# Tuning a helical minibinder against a MerR-family regulator

The starting design was a 72-residue helical minibinder set against a MerR-family DNA-binding transcriptional regulator from Paracoccus, or possibly one domain of that protein.

Target sequence: MRDDDLLTIGQMCETFGVTPRTLRFYESRKLITPLRQGQLRLYSRRERGRLTLILRGRRFGFSLDEMGRLLDLYEPAGDNAAQLRATVDIARRRLAEIRLQHEELLDIIEDLEARVRATDEMLARSGAHSSDQPVKDEP

Starting binder sequence: EEEEEEVEEIEELLERPGYAHLARFFFREALLRFIERAGEVLRENPEDNERLRRLYERALAVKRKFDEVENQ

In silico complex, binder last:
Amino acid sequence: MRDDDLLTIGQMCETFGVTPRTLRFYESRKLITPLRQGQLRLYSRRERGRLTLILRGRRFGFSLDEMGRLLDLYEPAGDNAAQLRATVDIARRRLAEIRLQHEELLDIIEDLEARVRATDEMLARSGAHSSDQPVKDEP
Amino acid sequence: EEEEEEVEEIEELLERPGYAHLARFFFREALLRFIERAGEVLRENPEDNERLRRLYERALAVKRKFDEVENQ
Repeated sequence: MRDDDLLTIGQMCETFGVTPRTLRFYESRKLITPLRQGQLRLYSRRERGRLTLILRGRRFGFSLDEMGRLLDLYEPAGDNAAQLRATVDIARRRLAEIRLQHEELLDIIEDLEARVRATDEMLARSGAHSSDQPVKDEP
Repeated sequence: EEEEEEVEEIEELLERPGYAHLARFFFREALLRFIERAGEVLRENPEDNERLRRLYERALAVKRKFDEVENQ
């Protein structure tokens, strides 16, 4: 069936777990270029591959502009070495950003762990104190 | 099931030479982790996972293609 070779926008959304708004946004950014057959948007294997790569790169935190550049370098006429070099350069930049965020998160984790520990100790003292302390008779 | 869909997507990417290096870059480590985990499950339960065994063999074939791309 021709539907097996081309997907409608609804089929793309179901297959890739994205919204139609996301696909139209990627189209406006020239990341995805559907075939137009009358009023229908149809997505070839090429466009499915581009979406797969875009979604994976976004998982690593690559920007859409970065993904656009990488995808343009991997067009059939592109130099494979240049494409790999650009991928590594972008990945190194992103890795440096993630390492800084990781250090910040480690600091936050240590602080929050200390706060949890202190609060747990307060609760243990309050529970032991409350359960063992005689009730005082007052007027 | 998510792993099966991912393997199929990688297989489709590898049909296009222009996507092969990016596919390898983004998916190779996840594929290797799947291969390791599936191999352990299959060794522990050799009789019960025909679907997993087929997926495992497809994943090994994809890994071989990634290795060929790197050596080219």

The binder met the target with its first two helices. On helix 1, L13 lay against target G49 and L53, while E6, E12 and E15 formed salt bridges with target R56, R48 and R45, respectively. In the following loop, R16 rested on target R46. Helix 2 presented Y19, H21, L22, F25, F26 and F27 to a surface that included target L53, R56, F60, Y74 and T87.

All structures and outcomes described here are model predictions, and none has been checked by experiment. Each variant of the binder was built on, and compared with, the best design so far, called the baseline.

## 1. R16→P

Predicted binding was reduced by R16→P. The loop arginine had leaned on target R46 despite their like charges, and with proline the binder could not be placed reliably. Proline restricts the backbone, so it may have disturbed the turn between the two contacting helices.

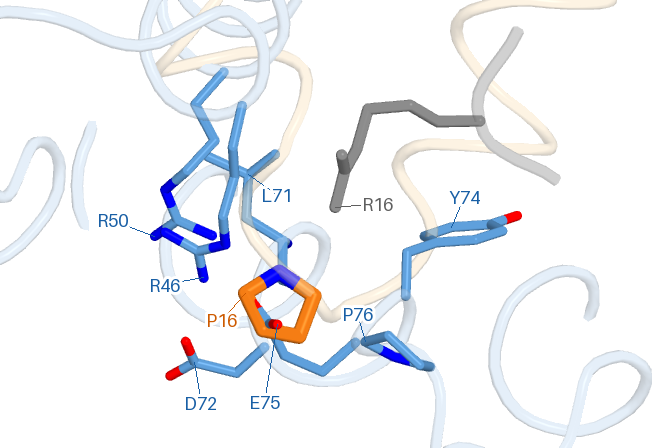
R16→P overlaid on the baseline pose near target R46, R50 and Y74, with the old side chain gray, the new one orange and target residues blue. Throughout, dashed lines are the polar contacts of just the one model drawn; the text follows the consensus of the predictions, so the two can differ.

## 2. E1→S

The E1→S variant outperformed the starting design in silico and became the baseline. Neither glutamate nor serine kept up any contact with the target, so the interface offered no explanation. Serine often caps the start of a helix well, which could have helped this very acidic segment.

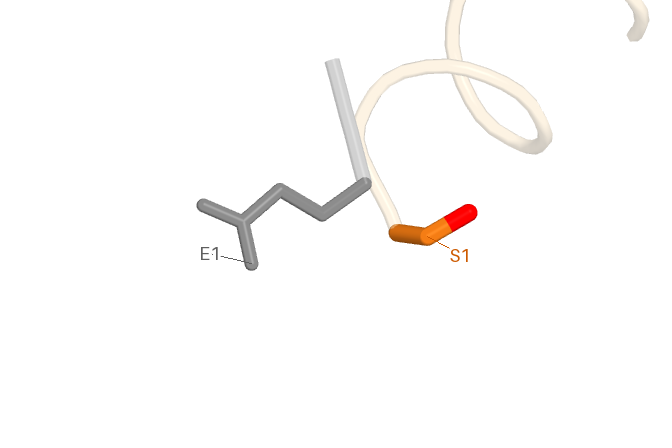
E1→S, with no target residue near enough to be shown.

## 3. Y19→R

With Y19→R, predicted affinity fell sharply. In the baseline, this helix 2 tyrosine hydrogen-bonded to the backbone of target R46 and lay against target G49, R50, L53 and L71. The variant had no dependable binding mode. A flexible cation was probably a poor substitute for a ring in a site lined by leucines and arginines.

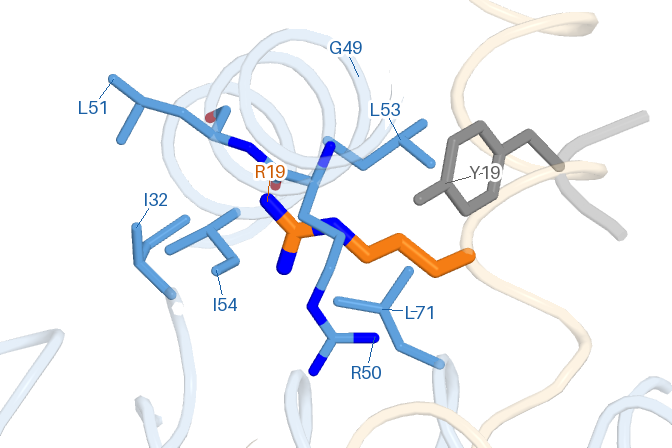
Y19→R superimposed on the baseline pose, beside target G49, R50, L53 and L71.

## 4. F26→L

F26→L was computed to be strongly unfavorable. From helix 2, the phenylalanine had reached target R56, G57, F60, F62 and M67. Leucine kept the backbone hydrogen bond to target R56 and touched target L53, R56 and F60, but missed the other three, suggesting that it was too small for the pocket.

The effects spread. Binder Y19 lost its hydrogen bond and its contact with target G49, and binder L22 parted from target L71. New salt bridges from binder E12 and R16 to target R48 and E75 did not compensate, nor did a contact between binder Y19 and target Y74.

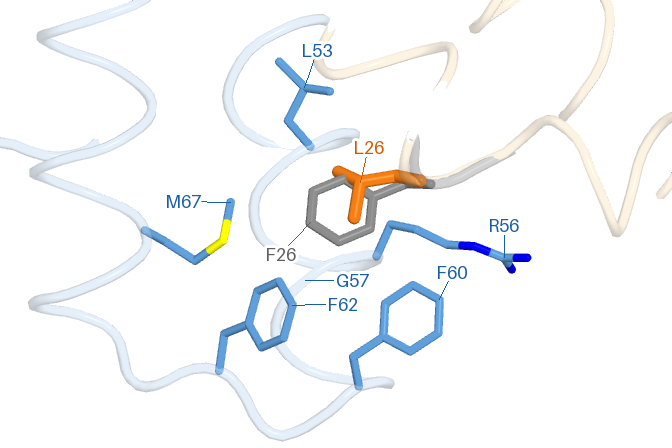
F26→L among target L53, R56, G57, F60, F62 and M67.

## 5. R16→Y and A23→V

The variant combining R16→Y and A23→V was predicted to bind worse. The loop tyrosine touched target R45 as well as R46, and binder E9 gained a contact with target T52. On helix 2, valine only grazed target L53, as alanine had. These contacts did not explain the decline. Valine's weaker preference for helices was one possible cause, but the two mutations could not be separated.

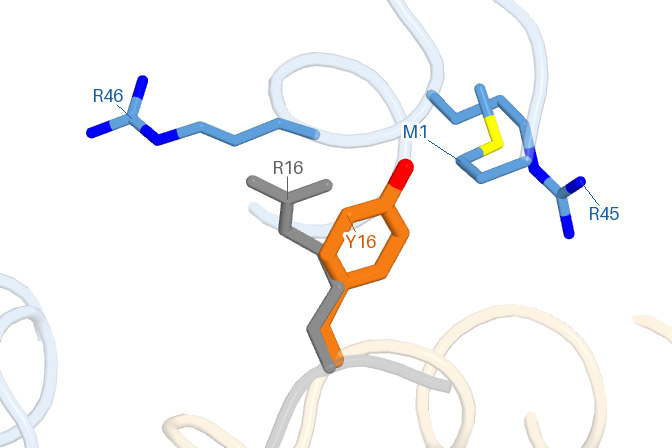
R16→Y next to target M1, R45 and R46.

## 6. Y19→T

Y19→T underperformed the baseline in silico by a wide margin. Tyrosine had spanned from the backbone of target R46 to the side chains of target L53 and L71, whereas the threonine variant found no well-defined position. Threonine also has a hydroxyl, but presumably lacked the length to serve the same partners.

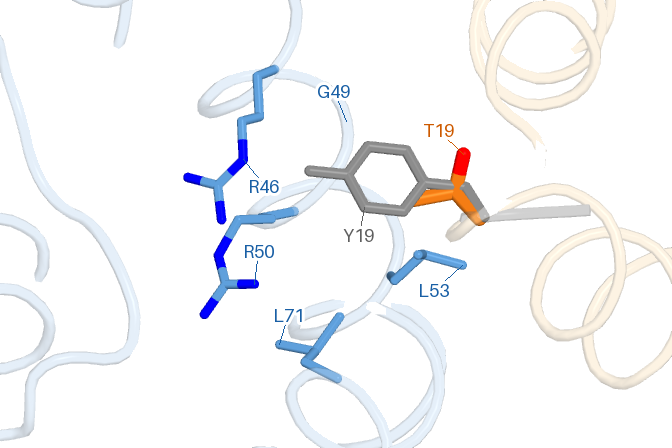
Y19→T with target R46, G49, R50, L53 and L71.

## 7. E15→P

Predicted binding was greatly reduced by E15→P. The glutamate, at the end of helix 1, had paired with target R45, and no trustworthy complex emerged for the variant. Proline removed both the negative charge and a backbone amide hydrogen, so the lost salt bridge, a distorted helix or both could have been responsible.

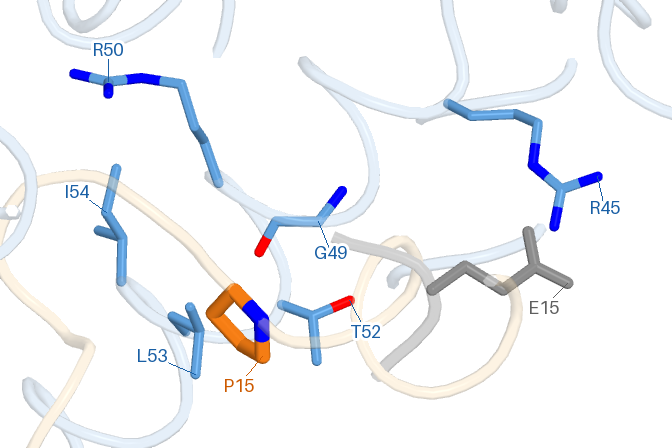
E15→P placed on the baseline pose near target R45, G49 and R50.

## 8. H21→N

Predicted affinity rose with H21→N, which joined S1 in the baseline. In the preceding baseline, this helix 2 histidine had rested on target L84, and asparagine did the same. The visible gains lay on helix 1, where binder E9 and L13 both picked up target T52. The smaller side chain may have let the binder settle a little differently.

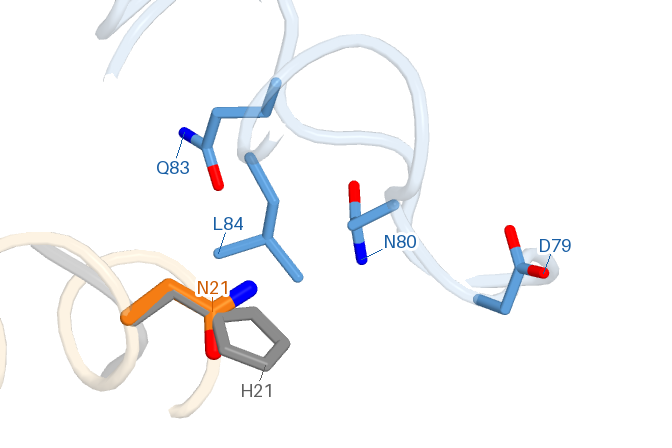
H21→N beside target D79, N80, Q83 and L84.

## 9. I10→V and A23→V

Together, I10→V and A23→V were computed to be highly unfavorable. Position 10, on helix 1, had no lasting target contact with either side chain, and position 23 still only brushed target L53. Yet binder E15 lost its salt bridge to target R45, and binder Y19 lost its packing against target R46. The valines may have altered how the binder's helices fitted together, although neither could be blamed individually.

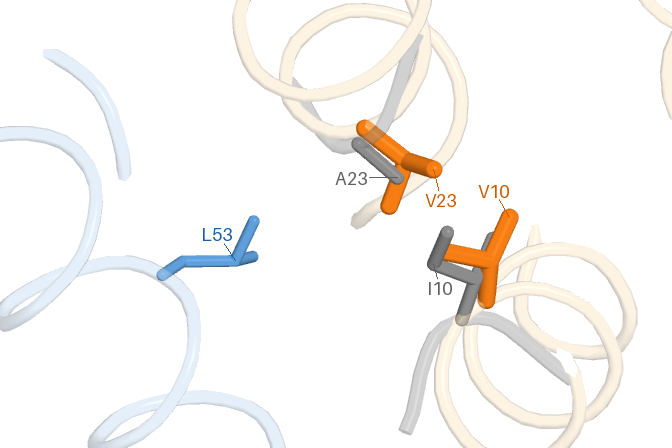
I10→V and A23→V, shown with target L53.

## 10. F26→Y

The F26→Y variant was predicted to bind far worse. It added just a hydroxyl to the ring that had nestled against target F60, F62 and M67, yet its placement became uncertain. That nonpolar pocket probably offered the hydroxyl neither room nor a partner. Taken with F26→L, this suggested a site sensitive to both shape and polarity.

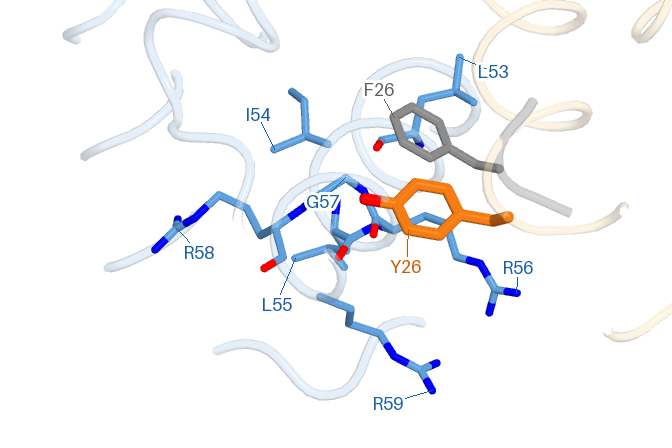
F26→Y overlaid on the baseline pose, along target L53 to R59.

## 11. R16→Q

R16→Q left predicted binding essentially unchanged, and the baseline kept arginine. Glutamine exchanged the contact with target R46 for one with target R45, and hydrogen-bonded to that residue's backbone. An exposed hydrogen bond often brings little net gain because it replaces one to water, which may explain the even trade.

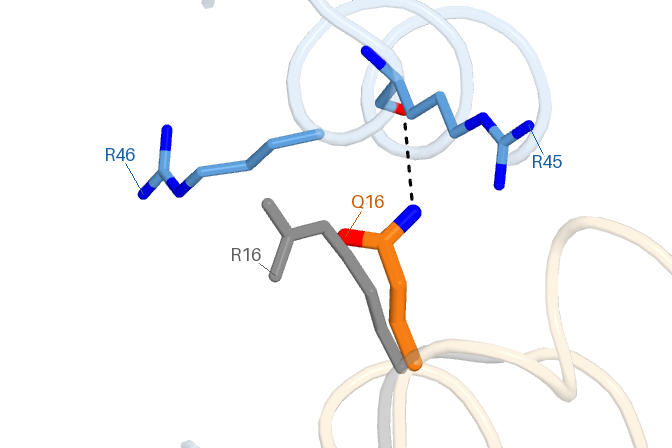
R16→Q alongside target R45 and R46.

## 12. F27→H

Predicted affinity fell steeply with F27→H. This helix 2 phenylalanine had covered target T52 and R56, and the histidine variant could not be positioned with confidence. A phenyl ring suits a threonine methyl group and the long flank of an arginine. The smaller, more polar imidazole probably matched that surface less well.

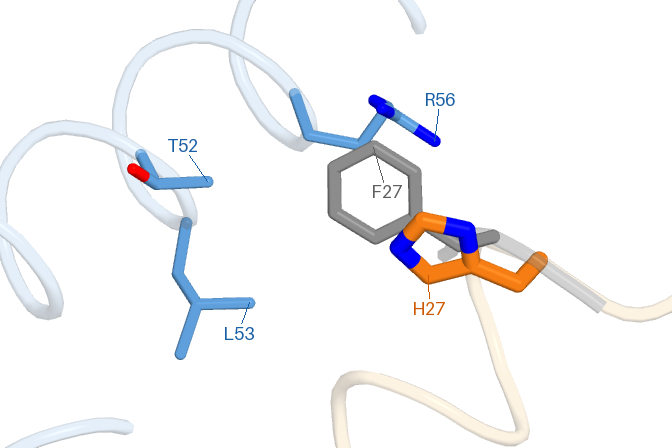
F27→H near target T52, L53 and R56.

## 13. P17→I

The P17→I variant badly underperformed in silico. Proline, at the start of helix 2, had made only glancing contact with target Y74, yet isoleucine left the binder without a reliable orientation. So small a contact could hardly account for the loss. Proline fits well in the first turn of a helix and may have fixed the local geometry.

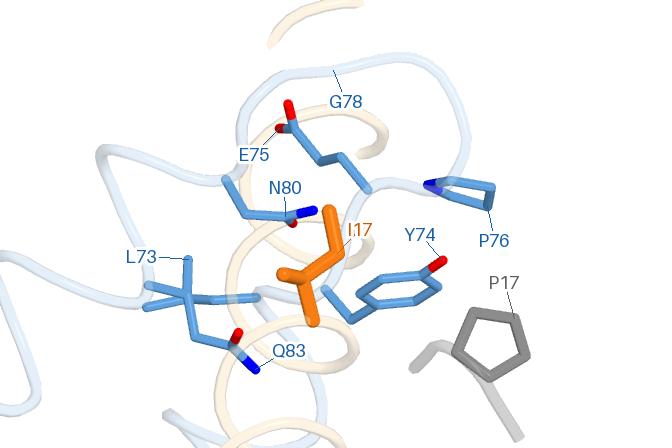
P17→I superimposed on the baseline pose, near target Y74, N80 and Q83.

## 14. G18→A and V69→L

Predicted binding was improved by G18→A with V69→L, and both were carried into the baseline. Glycine had only skimmed target Y74 and Q83, whereas alanine packed against target Y74. Alanine also favors helices more than glycine does. Position 69, on helix 3, had no persistent target contact before or after, although leucine might have steadied the fold. Either mutation, or both, could have supplied the gain.

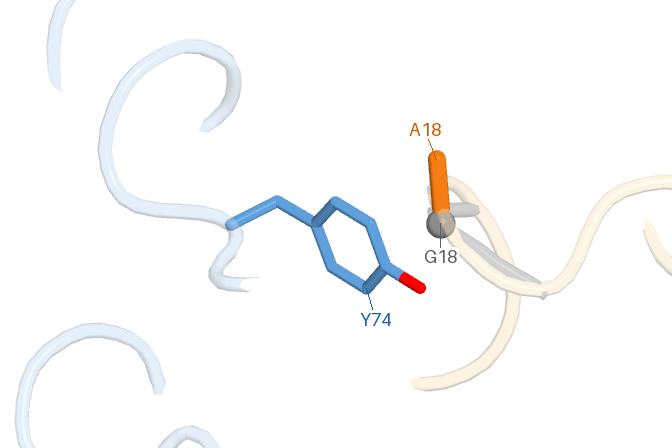
G18→A beside target Y74.

## 15. A18→S and F25→Y

The pair A18→S and F25→Y was computed to be very unfavorable. In the baseline, A18 touched target Y74, and F25, further along helix 2, lay on target T87 and A91. The variant gave no convincing complex. Each mutation added a hydroxyl to a nonpolar contact, where shedding water could be costly, but their shares of the loss were unknown.

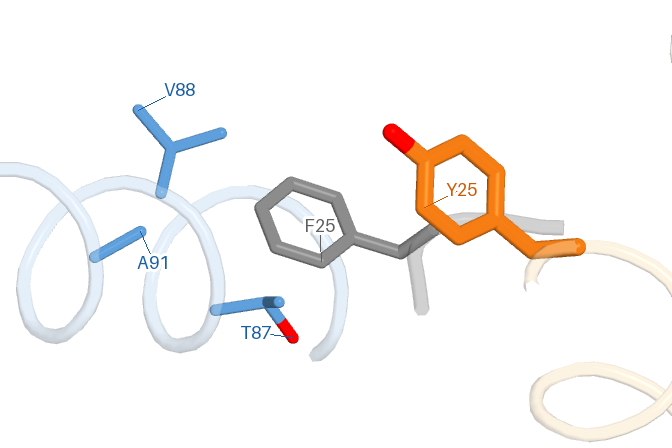
F25→Y placed on the baseline pose, with target T87, V88 and A91.

## 16. N21→L and F27→T

With N21→L and F27→T, the binder was predicted to bind much worse, and its position was unresolved. By this stage, baseline N21 hydrogen-bonded to target Q83 besides touching target L84, and a leucine side chain could not make that bond. Threonine removed the ring that had covered target T52 and R56. The F27→H result made that ring a plausible cause, without clearing N21→L.

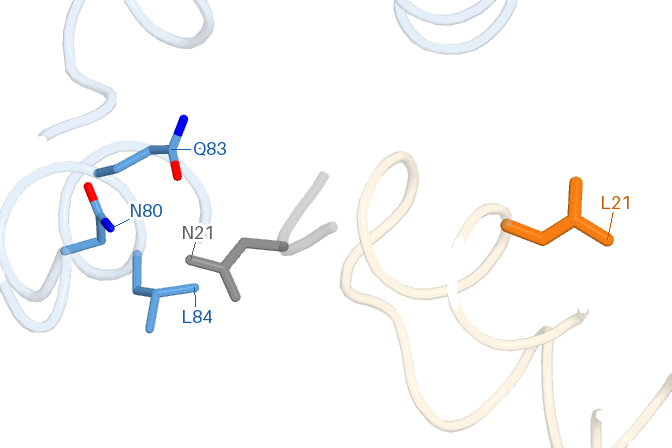
N21→L overlaid on the baseline pose, by target N80, Q83 and L84.

## 17. R16→F and A18→G

Predicted binding was about unchanged by R16→F with A18→G, and neither was kept. Phenylalanine extended the loop's contact from target R46 to include target R45, while glycine went back to skimming target Y74 and Q83. A gain in the loop may have offset the lost methyl group, or both changes may have mattered little.

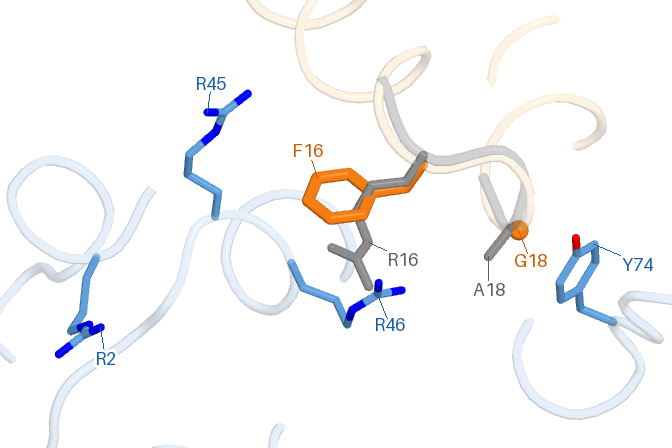
R16→F and A18→G with target R2, R45, R46 and Y74.

## 18. Y19→T on the later baseline

When Y19→T was made on the updated baseline, predicted affinity again fell sharply. This time the contacts could be read. Threonine retained only target L53, giving up the backbone hydrogen bond to target R46 and the packing against target R46, G49, R50 and L71. Binder L13, R16 and N21 also lost interactions with target T52, R46 and Q83, respectively. The tyrosine therefore seemed to help seat both helices.

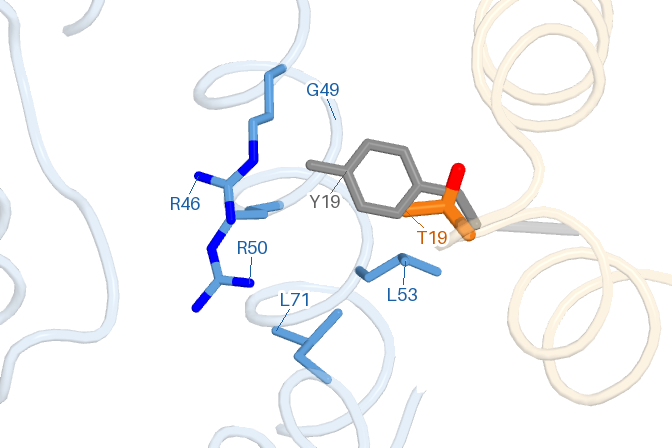
Y19→T amid target R46, G49, R50, L53 and L71.

## The final design

The best design overall was variant 14, carrying E1→S, G18→A, H21→N and V69→L. It was predicted to bind far better than the starting design, and its interface was modelled with confidence.

Final binder sequence: SEEEEEVEEIEELLERPAYANLARFFFREALLRFIERAGEVLRENPEDNERLRRLYERALAVKRKFDELENQ

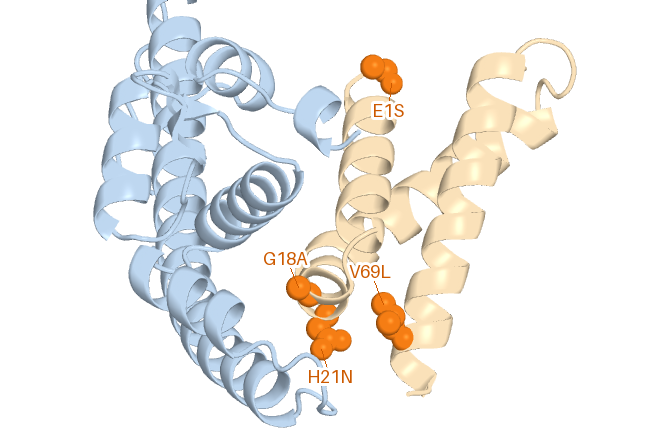
The final complex, with the target pale blue, the binder pale orange and the side chains that differ from the start as orange spheres.

## What this target wants from a binder

The predictions favored an aromatic face on binder helix 2. Position 19 called for tyrosine, which could reach the backbone of target R46 while packing against target L53 and L71. Position 26 called for phenylalanine in the pocket formed by target F60, F62 and M67, and position 27 for another over target T52 and R56. Binder L13, L22 and F25 completed the nonpolar surface, while binder E6 and E15 paired with target R56 and R45. Of these five, only E15 was mutated alone.

Around that core, the models preferred asparagine to histidine at binder position 21 and serine to glutamate at position 1. A18 and L69 were favored as a pair. Position 16 was more permissive, accepting glutamine and, alongside A18→G, phenylalanine.

The predictions argued against shrinking the side chains at binder positions 19, 26 and 27 or making them more polar. They also disfavored introducing proline at 15 or 16, replacing P17 with isoleucine, adding hydroxyls at 18 and 25 together, and both combinations containing A23→V. Extra contacts at the rim did not reliably raise predicted affinity, so keeping the aromatic core seated came first.